Engineer: The target is a toluene-4-monooxygenase system B family protein from Streptomyces.

Target sequence: MSAIFIRAVFDGDLMVRLIPIDDTDSVASVAEAIAHQAVGTMVFPQDRPIGVWHDENLLDPKDTVGAVGIAPMDVLRVAYV

Starting minibinder: SFRRYFRRLKRIFRRYFRRELKKNFRAFLRSPPPLPPNVGGSSEDVAAWKRETLRTLARESRRRFKRWLRRERRYLRRRFRR

Structure prediction before any mutation:
């Protein structure tokens, strides 16, 4: 199984976005994929790291989607930290 | 007046929201579906799942857009007085 979709919510964005991710992707690469759609349009770019939350837990950027256990259509909250 | 000013901005943001939502939906429909374990393999079952998924996303996104507009209106109202 390659890609799943999750519901990305970037703080300050005006919509929920469907983002394709793979269970081998790192959380860091997921954050970059989400930022690619939201930052520079509705979210002002900042020189700070991007955090990703799943079920209220801040994820380690080095963990993989599969290791975290992110399921299809899960919500990922994203914000600068 | 602020009311006329914000009505114009709201129209611009609503057009952008609809465009982005359509673009996001199109991307979802073009990808191979990541089927949940209990969805049947028939083309009808896949289509039904996709429709329900998009209906749910649209509802969530419209709710978020309304909330976003309320915050933006308050922010701009303060600045309109200069």
């Amino acid at each position: 199984m390659s890609a799943i979709f999750i519901r990305a919510v970037f703080d300050g964005d005006l919509m929920v976005r469907l983002i394709p991710i793979d269970d081998t992707d790192s959380v860091a690469s997921v954050a970059e994929a989400i930022a690619h759609q939201a930052v520079g349009t509705m979210v002002f770019p900042q020189d700070r790291p991007i955090g990703v939350w799943h079920d209220e837990n801040l994820l380690d950027p080095k963990d993989t989607v599969g290791a975290v256990g992110i399921a299809p259509m899960d919500v990922l909250r994203v914000a600068y930290v | 007046s602020f009311r006329r000013y914000f009505r114009r901005l709201k129209r611009i943001f609503r057009r952008y929201f609809r465009r982005e939502l359509k673009k996001n939906f199109r991307a979802f429909l073009r990808s191979p579906p990541p089927l949940p374990p209990n969805v049947g393999g028939s083309s009808e079952d896949v289509a039904a799942w996709k429709r329900e998924t998009l209906r749910t996303l649209a509802r969530e996104s419209r709710r978020r857009f309304k909330r976003w507009l309320r915050r933006e209106r308050r922010y701009l109202r303060r600045r309109f007085r200069r």

How does the binder sit?

Analyst: Its two helices cover the target's Leu14, Met15, Val16, Leu18 and Met42, with salt bridges to Arg7 and Arg17. The connecting loop meets the target's Ile4 and Phe5. All structures and outcomes here are model predictions, so experiments could disagree.

Engineer: What does N24L do, in the first helix?

Analyst: The mutant ranks lower, with no reliable binding position. Asn24 lay against the target's Arg17 and hydrogen-bonded to its Leu18 backbone. Leucine's side chain cannot make that bond, which probably explains the drop.

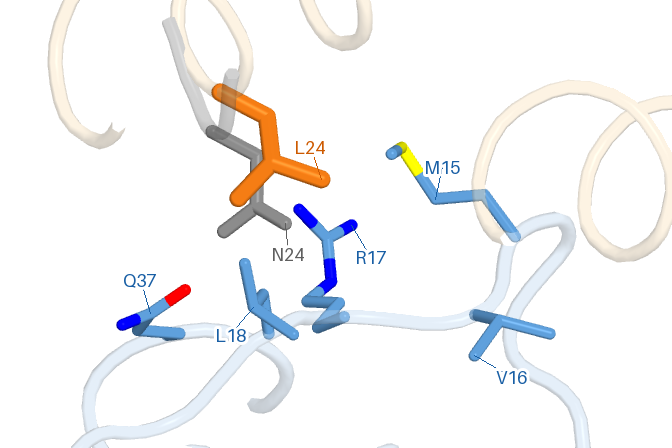
N24L near target Arg17 and Leu18, with the old side chain gray, the new one orange and target residues blue. Here and below, any dashes link polar atoms that lie close in one sampled model; only those that persist from model to model count as bonds in the text.

Engineer: And F28L with S61K?

Analyst: They rank far lower, and the placement becomes uncertain. Phe28 covered the target's Phe5 and Leu18, while Ser61 hydrogen-bonded to its Val16 backbone. Either the lost ring or the long, charged lysine could be responsible.

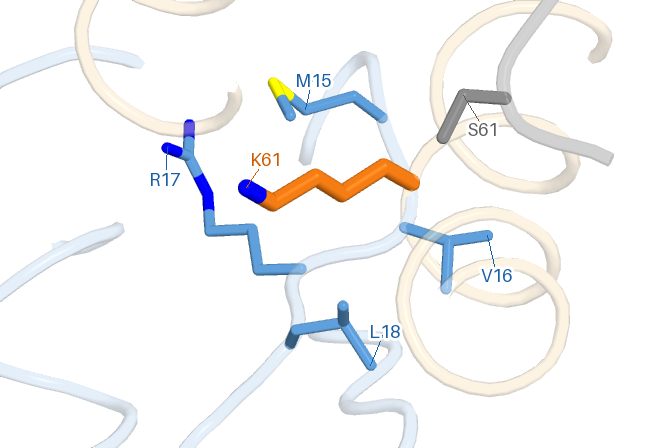
S61K overlaid on the earlier pose, near target Met15 and Val16.

Engineer: What about A27W and F28Y?

Analyst: This mutant ranks far lower, without a dependable pose. Ala27 only grazed the target's Phe5. Tryptophan adds bulk there and tyrosine brings a hydroxyl to a hydrophobic patch, but their effects cannot be separated.

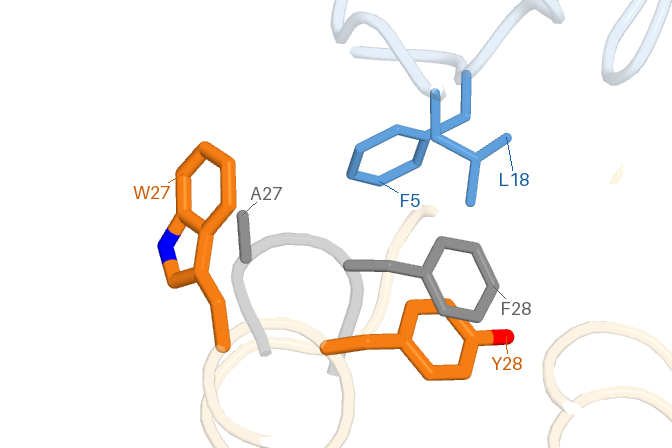
A27W and F28Y overlaid on the earlier pose, near target Phe5 and Leu18.

Engineer: How does E60W fare, in the second helix?

Analyst: It ranks far lower and has no convincing placement. Glu60 formed the salt bridge with the target's Arg7, which a bulky, neutral ring cannot replace.

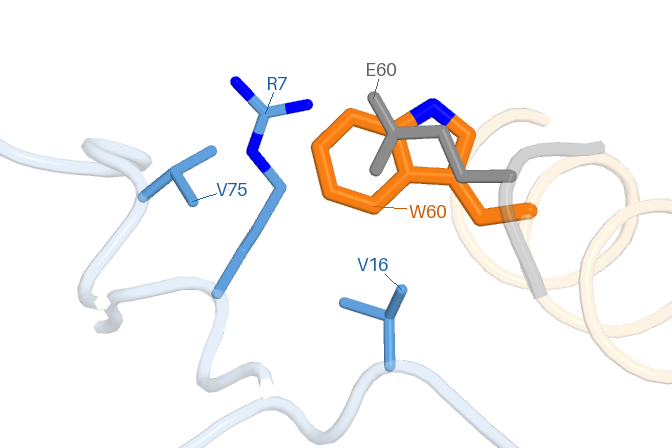
E60W overlaid on the earlier pose, near target Arg7 and Val16.

Engineer: And E60N?

Analyst: Asparagine also ranks far lower, with the pose unresolved. Since a small polar residue fails too, the target's Arg7 seems to need glutamate's charge, its reach, or both.

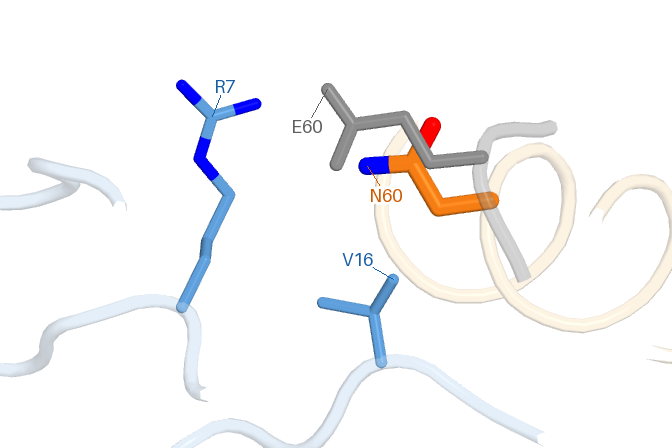
E60N overlaid on the earlier pose, near target Arg7.

Engineer: What happens with P34V, in the loop?

Analyst: It ranks higher and becomes the best design so far. Valine keeps proline's contact with the target's Ile4 and adds Ser2, perhaps because the loop is freer to adjust. The binder's Trp49 also gains contact with target Met73, and its Leu57 with Arg7.

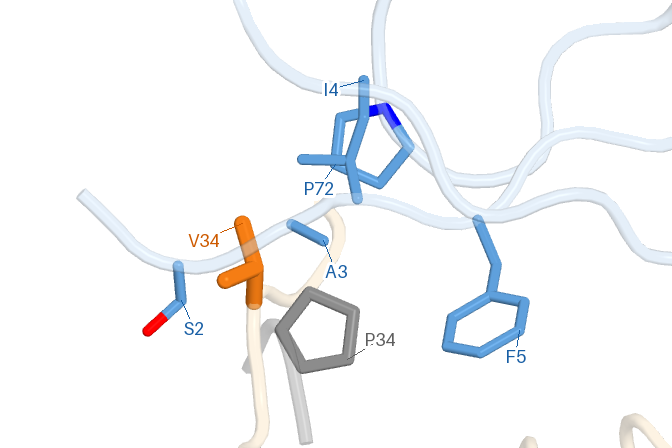
P34V beside target Ser2 and Ile4.

Engineer: What do F25H and L54E do to that design?

Analyst: The mutant ranks far lower and lacks a trustworthy pose. Both original residues only brushed the target's Leu18, so direct contacts explain little. Polar replacements may disturb the packing between the binder's helices.

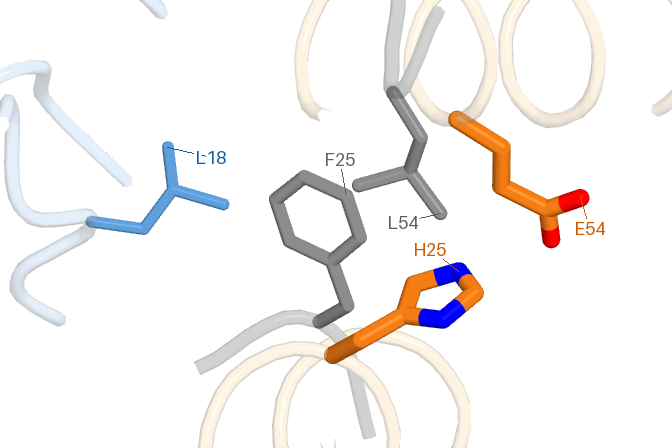
F25H and L54E overlaid on the earlier pose, near target Leu18.

Engineer: And W68F, in the second helix?

Analyst: It ranks about the same and is not kept. Phenylalanine still covers the target's Leu14 and Met42 but loses tryptophan's hydrogen bond to the Gly12 backbone. The binder's Arg64 also loses bonds to the backbone of target Phe10 and Asp13, so these seem dispensable.

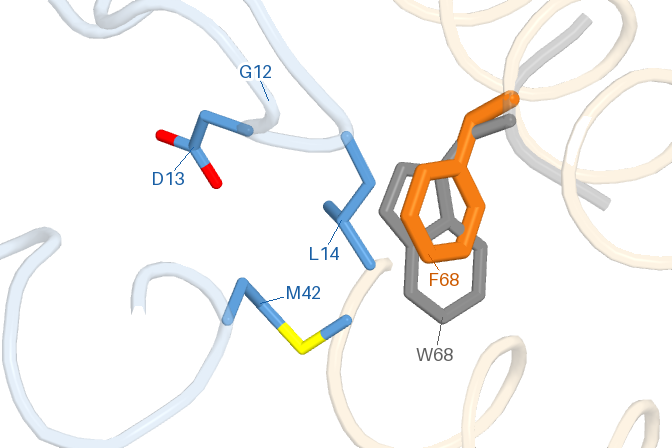
W68F beside target Gly12, Leu14 and Met42.

Engineer: How about F28W?

Analyst: Tryptophan ranks far lower, leaving the placement in doubt. The site at the target's Phe5 and Leu18 appears to fit phenylalanine closely, since neither this larger ring nor the earlier mutants changing Phe28 hold a pose.

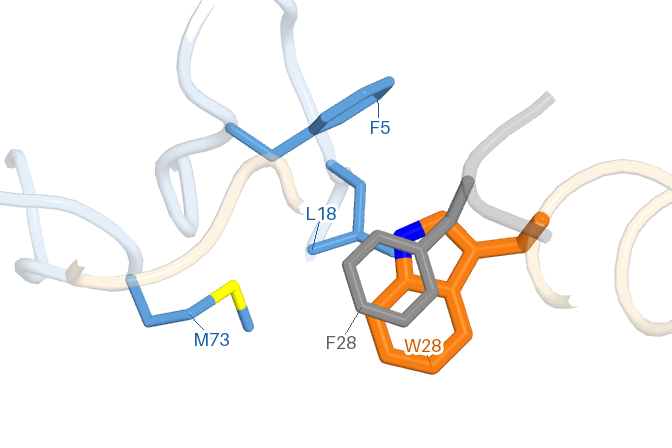
F28W overlaid on the earlier pose, near target Phe5 and Leu18.

Engineer: What comes of V34Y with R64M?

Analyst: The ranking is essentially unchanged, so neither is adopted. Tyr34 keeps the target's Ile4 and trades Ser2 for Pro72. Met64 gives up arginine's backbone bonds but spreads along the target's Val9 and Asp13 through Val16. Gains and losses may cancel.

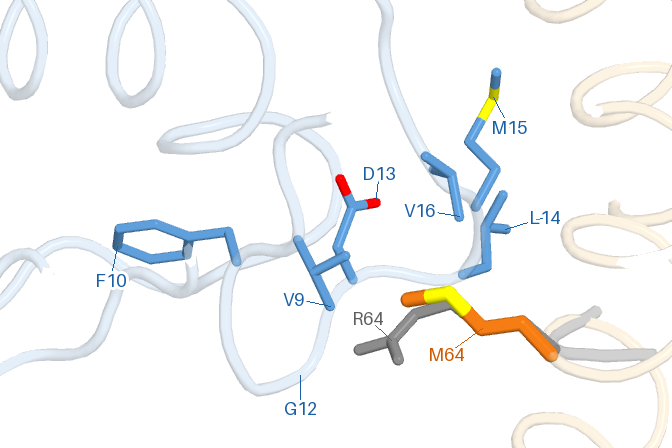
R64M near target Val9 and Asp13 through Val16.

Engineer: And N24H together with W68F?

Analyst: This mutant ranks far higher and is now the best design so far. His24 retains the bond to the target's Leu18 backbone and lies against Arg17, while Phe68 covers Leu14 and Met42. The binder's Lys23 gains a hydrogen bond to target Gln37, despite nearing the like-charged Arg17, and its Pro36 meets Pro72. The added Trp49 and Leu57 contacts disappear. W68F alone was neutral, so histidine probably drives the gain, perhaps by combining hydrogen bonding with a flat ring against arginine.

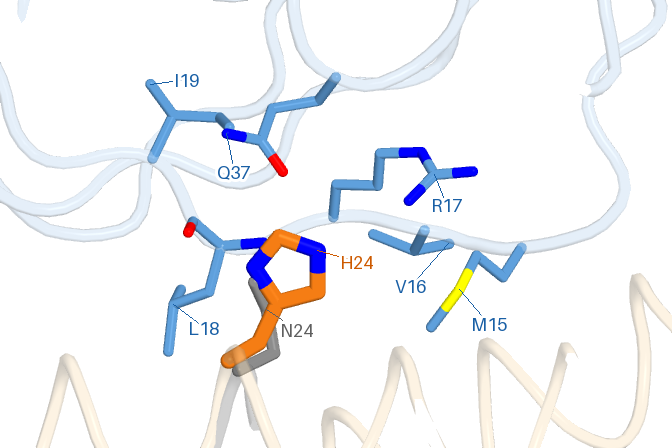
N24H beside target Arg17, Leu18 and Gln37.

Engineer: What about L35I and P36K, in the loop?

Analyst: Together they rank far lower, with no settled pose. Pro36 rested on the target's Pro72, which Leu35 just skimmed. Losing proline's rigidity or adding isoleucine's branch near the backbone might reshape the loop.

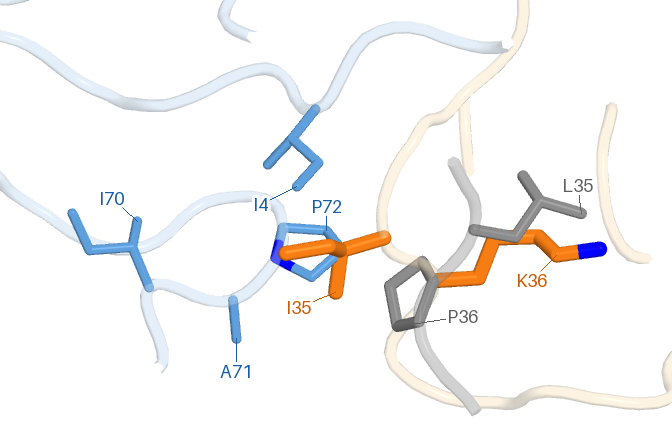
L35I and P36K overlaid on the earlier pose, near target Pro72.

Engineer: And E20D with L35M?

Analyst: That pair ranks far lower. In the first helix, Asp20 keeps the salt bridge to the target's Arg17 but loses glutamate's contact with Met15. Met35 makes no lasting contact. Despite some gains elsewhere, the binder's Phe13 loses target Met42, and its Tyr16 loses Leu14 and Arg17, suggesting that the helix shifts.

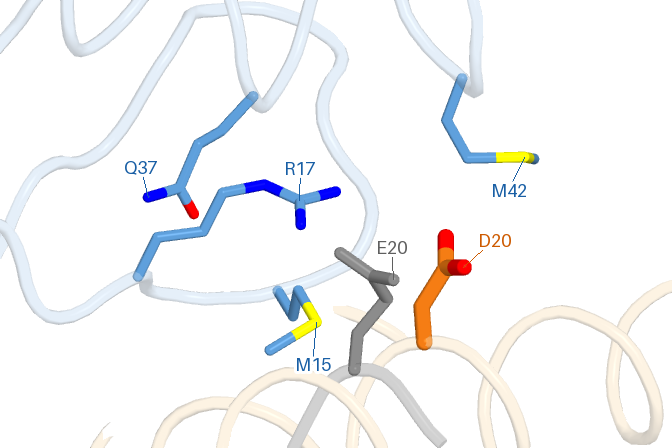
E20D near target Met15 and Arg17.

Engineer: What do A27R and E60S give?

Analyst: A mutant that ranks far lower and cannot be placed with confidence. Arginine puts a long, charged side chain where Ala27 scarcely reached the target's Phe5, and serine removes the salt bridge to its Arg7. The earlier substitutions at position 60 make the lost glutamate a likely cause, though arginine may contribute.

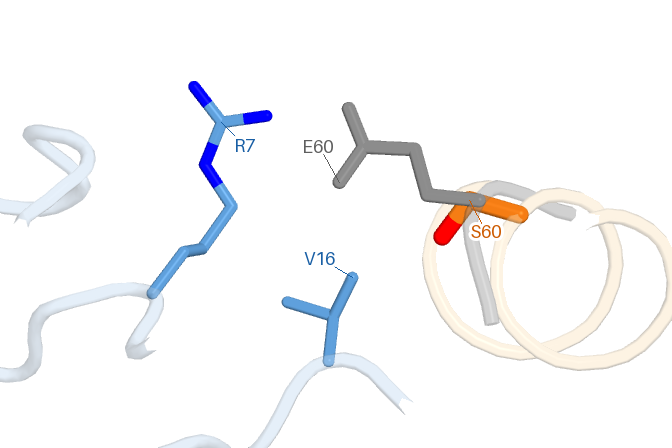
E60S overlaid on the earlier pose, near target Arg7 and Val16.

Engineer: How do S43P and S61N fare, in the second helix?

Analyst: They rank higher, giving a new best design so far. Asn61 preserves serine's contact with the target's Met15 and its bond to the Val16 backbone, and now also nestles against Val16. Position 43 stays off the target, though proline could steady the helix's start, so credit is uncertain. The binder's His24 gains target Gln37, Glu60 packs less against Arg7, and Arg64 swaps its backbone bonds for contact with Val16.

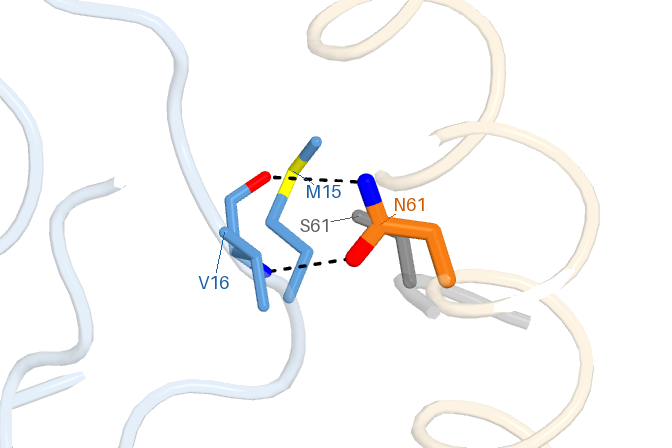
S61N beside target Met15 and Val16.

Engineer: And E20D on its own?

Analyst: It ranks far lower, this time without a credible pose. Glu20 lay across the target's Met15 while pairing with its Arg17. Aspartate has the same charge but is one carbon shorter, so length appears to matter here.

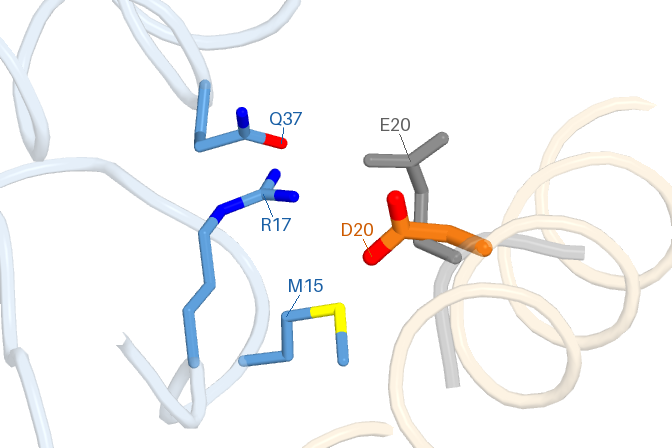
E20D overlaid on the earlier pose, near target Met15 and Arg17.

Engineer: What does L57H do, in the second helix?

Analyst: The mutant ranks lower. Histidine keeps leucine's contacts with the target's Val16 and Leu18 and adds a hydrogen bond to the Val16 backbone, but the binder's His24 loses target Gln37, and its Val34 loses Ala3. The new bond may not repay burying a polar ring on a hydrophobic surface.

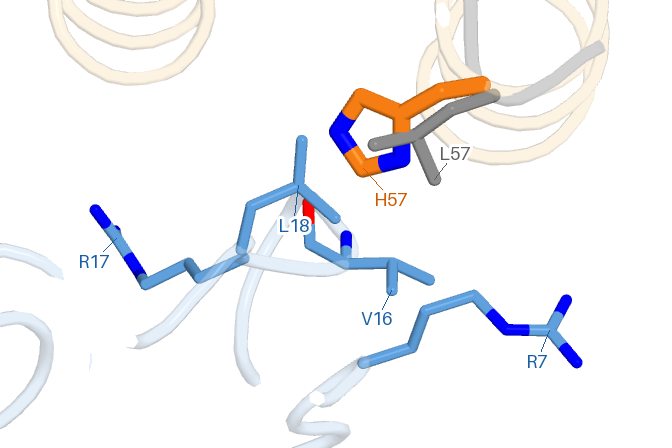
L57H beside target Val16 and Leu18.

Engineer: And T53V with L57H?

Analyst: This combination ranks far lower. Val53 touches the target's Met73 as threonine did, and His57 makes the same contacts as when substituted alone. The binder's Lys23 and His24 both lose target Gln37, and Lys23 moves away from Arg17. Valine seems to deepen the drop, though its own contact does not show why.

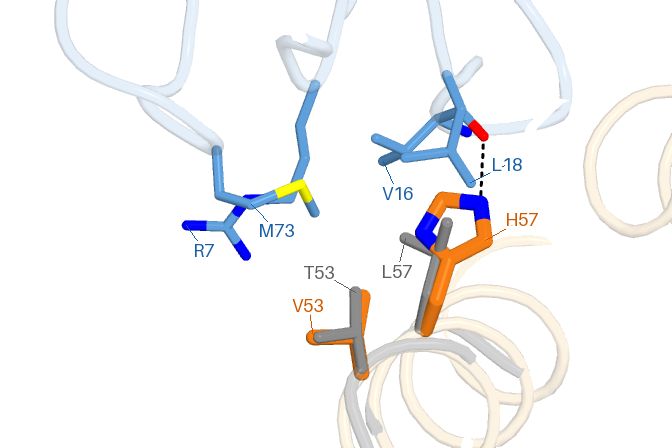
T53V and L57H beside target Val16, Leu18 and Met73.

Engineer: Which design is best overall, and what does this target want?

Analyst: The best carries N24H, P34V, S43P, S61N and W68F. It ranks far higher than the start, with a confidently predicted interface.

Final sequence: SFRRYFRRLKRIFRRYFRRELKKHFRAFLRSPPVLPPNVGGSPEDVAAWKRETLRTLARENRRRFKRFLRRERRYLRRRFRR

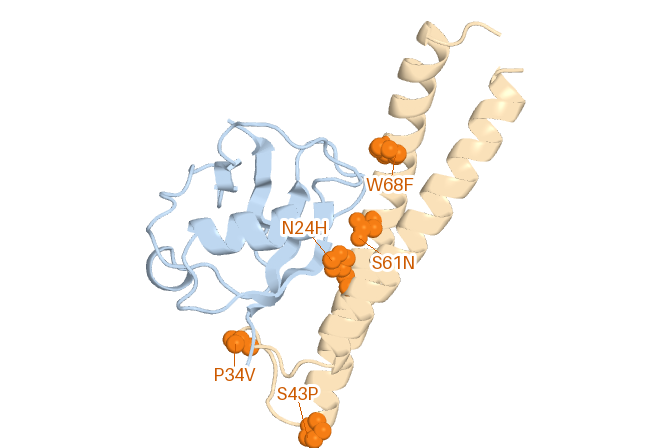
The whole final complex, with the target pale blue, the binder pale orange and the side chains that differ from the start as orange spheres.

The predictions favor glutamate at binder positions 20 and 60, pairing with the target's Arg17 and Arg7, and side chains that hydrogen-bond to the target's backbone: His24 to Leu18 and Asn61 to Val16. They also favor Phe28 on the target's Phe5 and Leu18, Leu57 on its Val16 and Leu18, and an aromatic ring at 68 over its Leu14 and Met42. In the loop, valine at 34 suits the target's Ser2 and Ile4. They disfavor shortening or neutralizing those glutamates, replacing Phe28, putting leucine at 24, and introducing polar side chains at 57 or at 25 and 54 together.